# Fitting a minibinder to a DUF1993 protein

A cysteine sits on a loop of our target, the DUF1993 domain-containing protein from Betaproteobacteria, right after a glycine with an accessible backbone. The rest of the site mixes hydrophobic side chains with charged ones, and facing it is a helical minibinder of 75 residues.

Target sequence: MRDAPHRHTASVPVFDRYLGQLGGLLDIAEAAGDPAVLDARLVAGMLPFGVQVEIACNFALRACFPLAGEPVPPYGDFPGTFAGLHDRMARVRTMIGLLPPAAFTRDTPIADQAGCALVTLPPDTFLFQYALPNFFFHVGAAYHILRQRGLAVGKADFDGFHKY

Starting binder: MFRELTPEDEEILRELIRRALGEDISQEMVDALVEVFRELGVGPEEGEFFIPAARDSDSPEEAARKLRQAIIRSL

Backbone model:
């Protein structure tokens, strides 16, 4: 455990845990039996549930691969269905899980496309101030969309720590 | 990238698409690309940046897929 760089401990297990929780939210949404939930938005102009899940998955690749000194892999082309989202999520969890913990030692800045701007950030700033907050922004948006639509989700479904 | 597109926004996007990809591209291809911008709430200001990603596409579906991937990669 203590042999892994803290940057691995602070990234891969965090993304993996919350992608697991997001998979549970996706299961709840699917079980509700209304595929229109994939297109639901919290407010007009915000991204729909399915896209929120997709972007959250992409942030795990977008963060973990550069931190491990690897190029970001293609995000993949998946159907806009519950099955497509589950497949995207499973692929991401597998890929980040295969990254060697010892590789998380990069000390050079990481560049990323943030909208129309190219940002270049030191690795700790990239992880803690950019990638993780953006990941949770989209996971949180997905959770709140389900809550707004009246699905029986609570904080426990979000983090797996809270009990109700 | 968090806004509803107005008809004026979409007209500007159609013009930018034709300028970047060729005035003779099919109406079907232009429509497919505008739908990506509409789905993702990307206005003309930001959208112009992404249009080149759709170059060298053989179908409206391929063009839309490439544009969508470029935008999503940036979000």
């Amino acid at each position: 455990m203590r042999d892994a760089p803290h940057r691995h401990t602070a990234s891969v297990p965090v993304f993996d845990r919350y992608l697991g929780q997001l998979g549970g939210l996706l299961d709840i949404a699917e079980a509700a039996g209304d595929p229109a939930v994939l297109d639901a938005r919290l407010v007009a102009g915000m991204l729909p549930f399915g896209v929120q899940v997709e972007i959250a998955c992409n942030f795990a690749l977008r963060a973990c691969f550069p931190l491990a000194g690897e190029p970001v892999p293609p995000y993949g082309d998946f159907p806009g269905t519950f099955a497509g989202l589950h497949d995207r999520m499973a692929r991401v969890r597998t890929m980040i899980g295969l990254l060697p913990p010892a590789a998380f030692t990069r000390d050079t800045p990481i560049a990323d496309q943030a909208g129309c701007a190219l940002v270049t950030l030191p690795p700790d700033t990239f992880l803690f101030q950019y990638a993780l907050p953006n990941f949770f922004f989209h996971v949180g948006a997905a959770y709140h969309i389900l809550r707004q639509r009246g699905l029986a989700v609570g904080k426990a479904d979000f983090d797996g720590f809270h009990k109700y | 990238m968090f806004r509803e597109l107005t008809p004026e926004d979409e007209e500007i996007l159609r013009e930018l698409i034709r300028r970047a990809l060729g005035e003779d591209i099919s109406q079907e291809m232009v429509d497919a690309l505008v739908e990506v911008f509409r789905e993702l709430g990307v206005g003309p200001e930001e959208g112009e940046f992404f249009i080149p990603a759709a170059r060298d596409s053989d179908s409206p579906e391929e063009a839309a897929r490439k544009l969508r991937q470029a935008i999503i990669r940036s979000l």

All structures and outcomes here are computed rather than measured, with changes in binding reflecting how a structure prediction model rates each interface. Every mutant is built from, and compared with, the best design so far, called the reference. Target residues are labelled as such, and all others belong to the binder.

## The last helix and its partners

F49 rests against target Q113 and C116, while S74 forms a backbone hydrogen bond with target G115. What does F49P/S74V do?

Prediction: Binding is about the same, so the starting design remains the reference. V74 keeps the backbone bond and reaches target Q113, but P49 has no stable partner, E46 leaves target C116, and R73 loses its bond to target R62. Valine's extra packing may offset these losses.

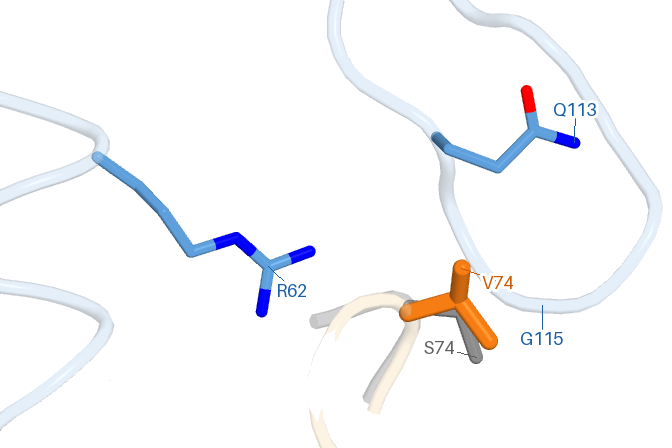
S74V beside target R62, Q113 and G115, with the old side chain gray, the new one orange and target residues blue. Each close-up shows one of several predicted models, with close polar atoms joined by dashes; the discussion ignores those that don't recur across predictions.

F2 lies against target L47, and I72 against target I55. How does F2M/I72H fare?

Prediction: It scores far below the reference. The model cannot place the binder reliably, leaving no contacts to interpret. Polar histidine may suit the hydrophobic surface poorly, though either replacement could be responsible.

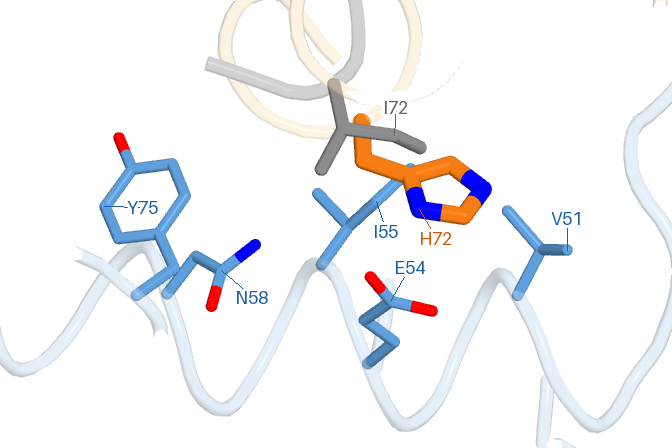
I72H with target V51, E54, I55, N58 and Y75.

E39 has a backbone hydrogen bond to target R41, as S74 does to target G115. What about E39R/S74V?

Prediction: The mutant is level with the reference and is not kept. R39 adds a salt bridge to target D39, and V74 gains target Q113 and R62, while F49 slips off target Q113. Evidently, a new charge pair need not bring a net gain.

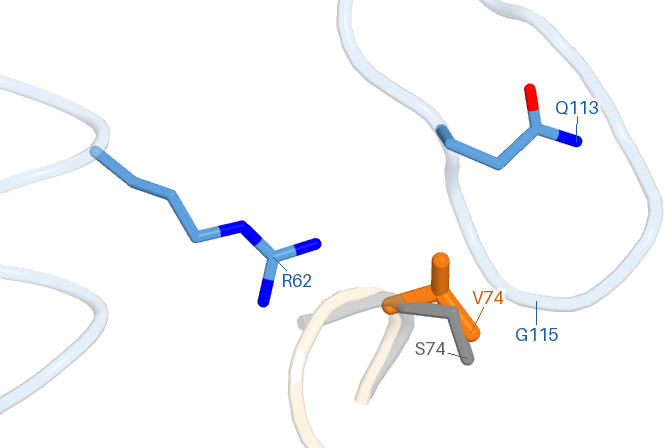
S74V near target R62, Q113 and G115.

R68 forms a salt bridge with target E54, while F49 and S74 meet the target's cysteine loop. What follows from F49I/R68K/S74Y?

Prediction: This is a far poorer predicted binder, with no dependable docked arrangement. Tyrosine might crowd the loop, or lysine might substitute poorly for arginine, but the effects cannot be separated.

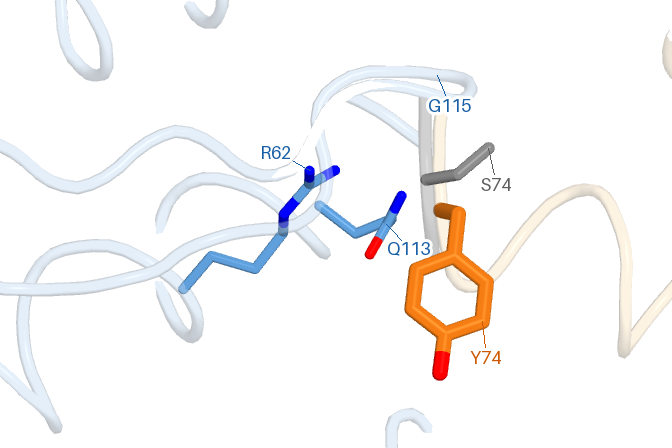
S74Y alongside target R62, Q113 and G115.

E39 and S74 make their hydrogen bonds to target R41 and G115 through backbone atoms. Does E39Y/S74A make a difference?

Prediction: Modelled binding is stronger, and this mutant becomes the reference. Both backbone bonds survive. Y39 also hydrogen-bonds to target D39 and lies against target D39 and P48, A74 touches target Q113, and L75 reaches target L47. Tyrosine's combination of a polar tip and a flat ring plausibly helps, as may alanine's preference for helices.

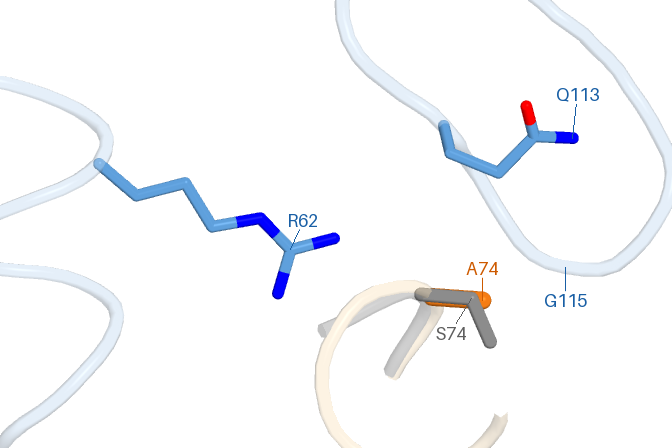
S74A with target R62, Q113 and G115.

## The binder's two ends

E46 touches target C116, and the terminal L75 covers target L47 and I55. What happens when E46D/L75A shortens both?

Prediction: The mutant scores above the reference and takes its place. D46 still meets target C116, now joined by F50. A75 gives up target L47, keeps target I55 and gains a backbone hydrogen bond to target R62. A smaller final residue may let the chain end settle against that arginine.

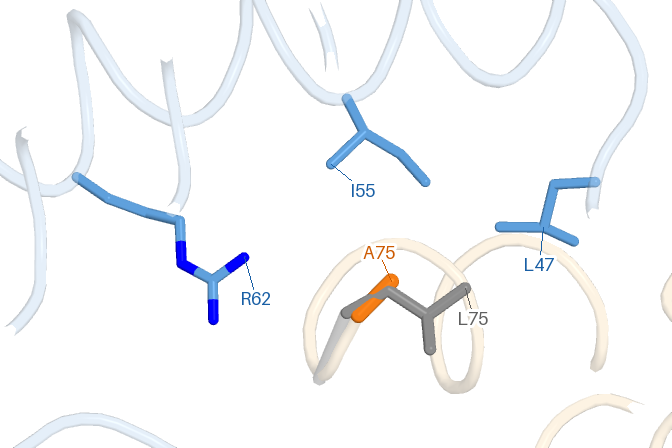
L75A among target L47, I55 and R62.

F2 contacts target L47, D24 has no regular partner, and R73 leans on target Y75 while making a backbone bond to target R62. Where does F2I/D24G/R73Q land?

Prediction: It is a better predicted binder, and all three replacements carry forward. I2 and Q73 retain the old contacts, G24 stays out of the interface, and I72 loses target I55. These contacts do not explain the gain.

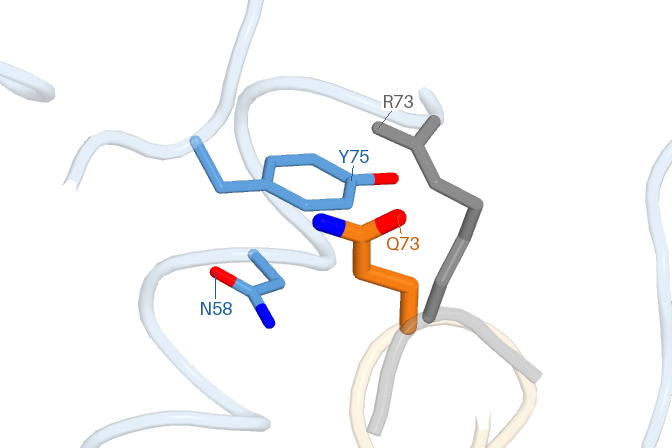
R73Q beside target N58 and Y75.

Q73, A74 and A75 together engage target I55, R62, Y75, Q113 and G115. How does that stretch respond to Q73R/A74I/A75L?

Prediction: Computed binding is weaker, so the reference stands. Positions 73 and 75 both lose their backbone bonds to target R62. Farther away, L40, D46 and F49 lose target L47, C116 and Q113, respectively, suggesting that the bulkier end shifts the whole binder.

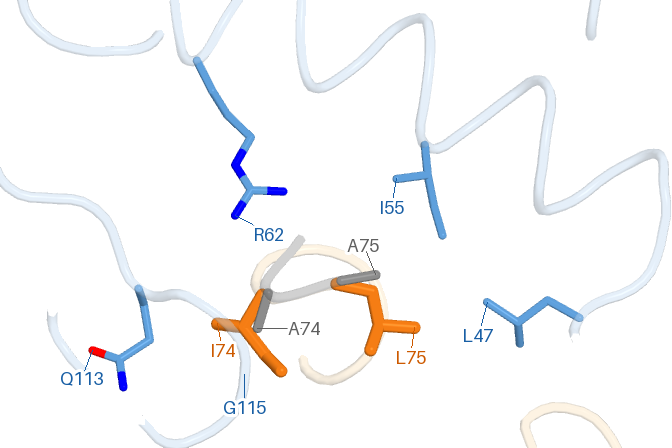
A74I and A75L with target L47, I55, R62, Q113 and G115.

R3 grazes target G45, E4 grazes target A44 and G45, and R68 pairs with target E54. What is the effect of R3Q/E4R/R68H?

Prediction: The mutant falls far below the reference. Q3 and R4 remain peripheral, while H68 only brushes target V51 and E54. I72 regains target I55, but I2 and F50 lose their packing. The missing salt bridge is a likely cause, since histidine is shorter than arginine and usually uncharged.

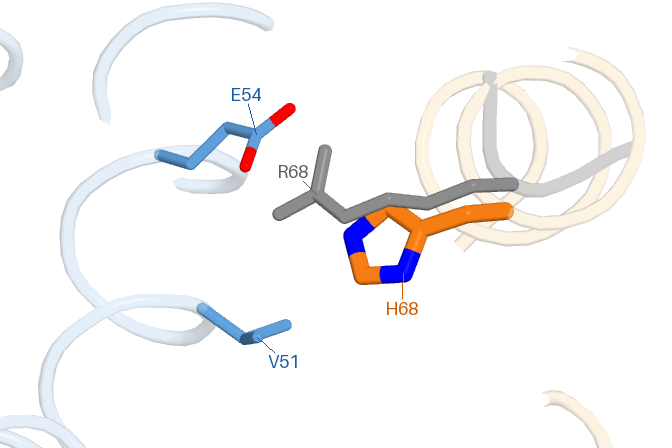
R68H opposite target V51 and E54.

## The second helix and the chain ends

I2 touches target L47, while Y39 hydrogen-bonds to target D39 and rests on target P48. How does I2P/Y39R compare?

Prediction: It is a poorer predicted binder and is set aside. P2 keeps target L47. R39 forms a salt bridge with target D39 but lacks the ring's packing, and R65 loses its salt bridge to target D77. Charge pairing seems an incomplete substitute for tyrosine, although proline may contribute too.

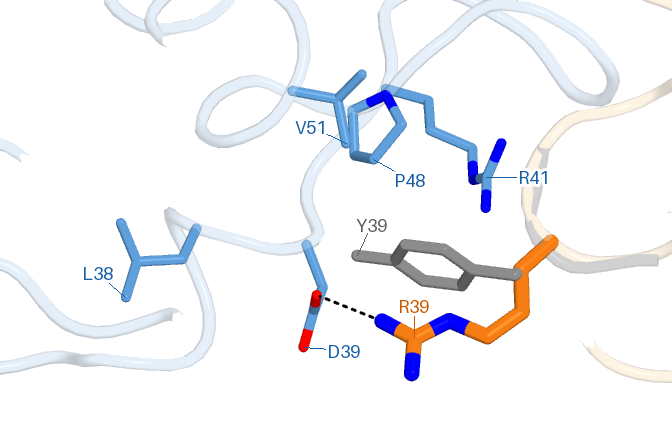
Y39R with target L38, D39, R41, P48 and V51.

Y39 sits on target D39 and P48, and A74 on target Q113 and G115. What comes of Y39K/A74I?

Prediction: Expected binding is much weaker. K39 retains only the backbone bond to target R41. I74 keeps alanine's contacts, yet F49 and F50 both come away from the cysteine loop. Removing the ring and enlarging position 74 may loosen separate parts of the interface at once.

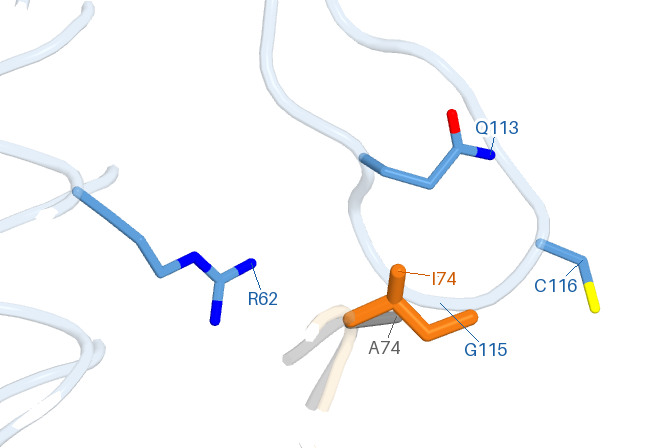
A74I near target R62, Q113, G115 and C116.

I2 and Y39 meet the target around L47 and P48, while A75 touches target I55 and bonds to target R62. What about I2P/Y39R/A75L?

Prediction: This one scores far below the reference. P2 holds its contact, R39 keeps just its backbone bond, L75 loses target R62, and A74 loses target Q113. The drop exceeds that of I2P/Y39R alone, which points to leucine at the chain end as an added cost in this setting.

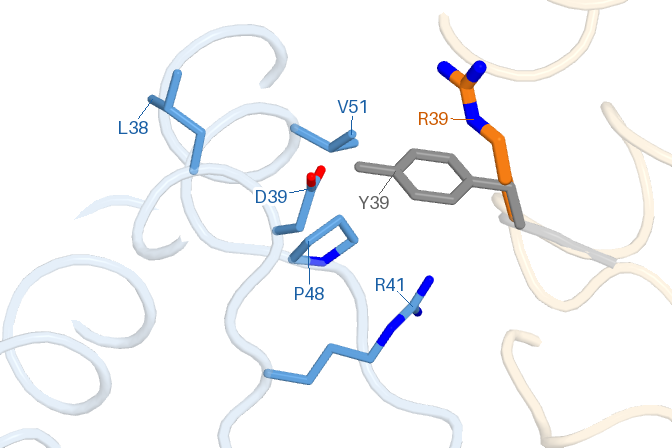
Y39R facing target D39, R41 and P48.

## The target's helical face and cysteine loop

R68 pairs with target E54, next to where A75 meets target I55. What does R68E/A75F bring?

Prediction: A much poorer predicted binder results. E68 has no lasting contact, plausibly because target E54 repels it. F75 covers target L47 and I55 and keeps the bond to target R62, so bulk here does not always break that bond. Q69 gains a hydrogen bond to target D77, but Q73 loses target R62 and A74 loses target Q113.

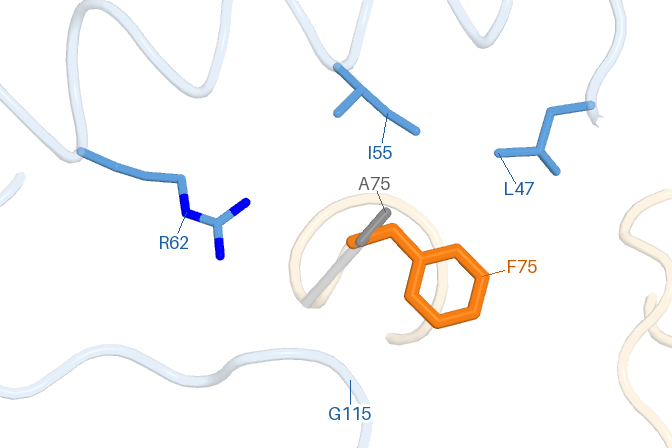
A75F among target L47, I55, R62 and G115.

E4 skims target A44 and G45, R68 pairs with target E54, and Q73 meets target R62 and Y75. How does E4W/R68M/Q73R perform?

Prediction: Modelled binding is far weaker. W4 settles on target A44 and R73 preserves glutamine's contacts, but M68 finds no consistent partner. Methionine offers length without charge, so the lost salt bridge is again the leading suspect.

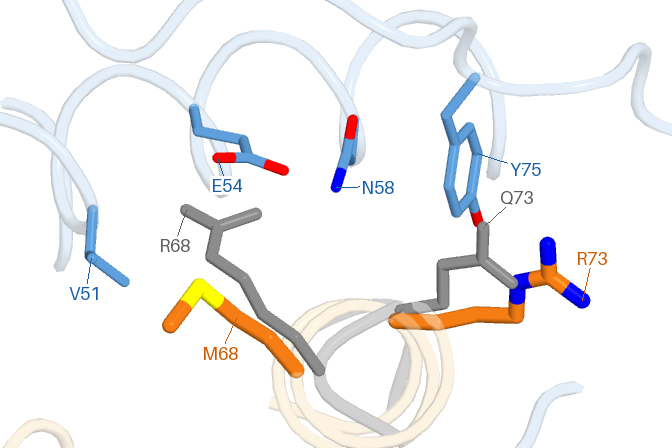
Q73R and R68M with target V51, E54, N58 and Y75.

Y39 engages target D39, R41 and P48, A53 has no stable contact, and A74 meets target Q113 and G115. What happens with Y39R/A53I/A74V?

Prediction: It scores below the reference. R39 keeps only the backbone bond, I53 remains uninvolved, and V74 preserves alanine's contacts while F49 loses target Q113. The absence of tyrosine's packing and hydrogen bond probably contributes.

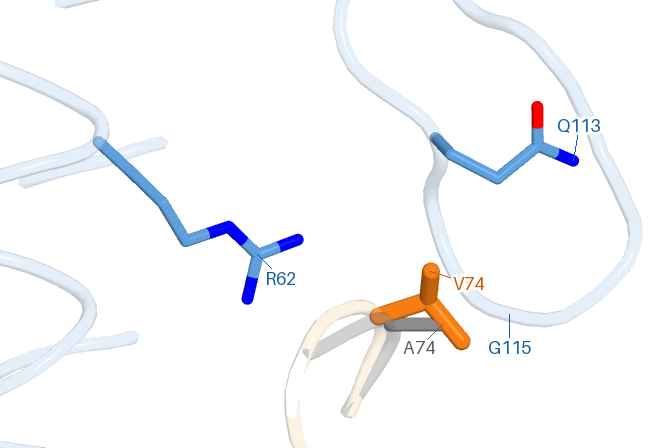
A74V beside target R62, Q113 and G115.

L40 nestles against target L47 and V51, and F49 against target Q113 and C116. Where does L40F/F49R stand?

Prediction: Computed binding is much weaker. F40 holds only target V51, and R49 merely grazes target G115 and C116. D46 and F50 also leave that cysteine, and Q73 loses target R62. Since F49P/S74V is tolerated in the starting design, losing the ring at 49 may matter less than adding charge there or bulk at 40.

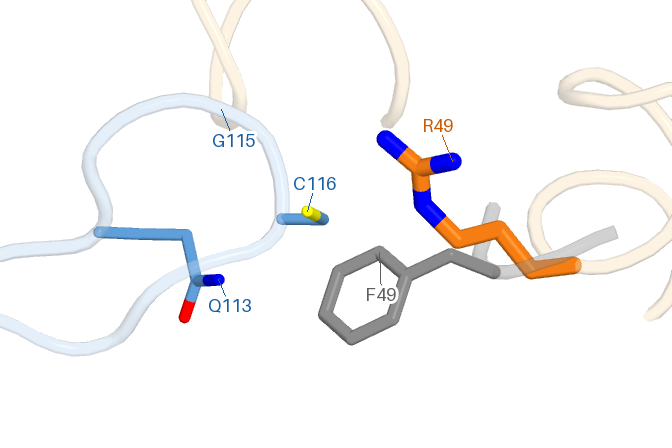
F49R with target Q113, G115 and C116.

## The whole interface

The best design overall is E39Y/S74A, E46D/L75A and F2I/D24G/R73Q combined. It is a far better predicted binder than the start, and its interface is modelled with confidence.

Final binder: MIRELTPEDEEILRELIRRALGEGISQEMVDALVEVFRYLGVGPEDGEFFIPAARDSDSPEEAARKLRQAIIQAA

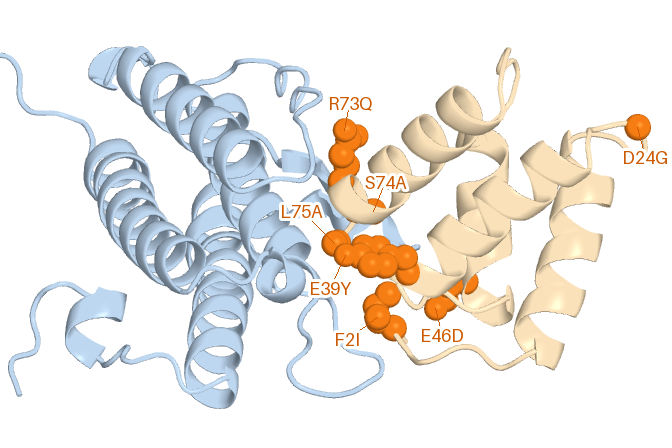
The final complex, with the target pale blue, the binder pale orange and side chains that differ from the start as orange spheres.

The predictions favor arginine at binder position 68, paired with target E54, and tyrosine at 39, bonding to target D39 while packing against target P48. Every mutant that replaces R68 scores far lower, and every one that removes Y39 also drops, though each carries other replacements too.

At the chain end, they favor Q73 followed by small alanines at 74 and 75, with backbone bonds to target R62 and G115. Hydrophobic side chains supply the packing: I2, L40 and I72 around target L47 and V51, and F49 and F50 at target C116. R65 adds a salt bridge to target D77.

The clearest things to avoid are replacing R68, trading Y39 for a positive residue and enlarging the last two positions. With less certainty, the predictions also discourage histidine at 72 and the combination of a bulky ring at 40 with arginine at 49.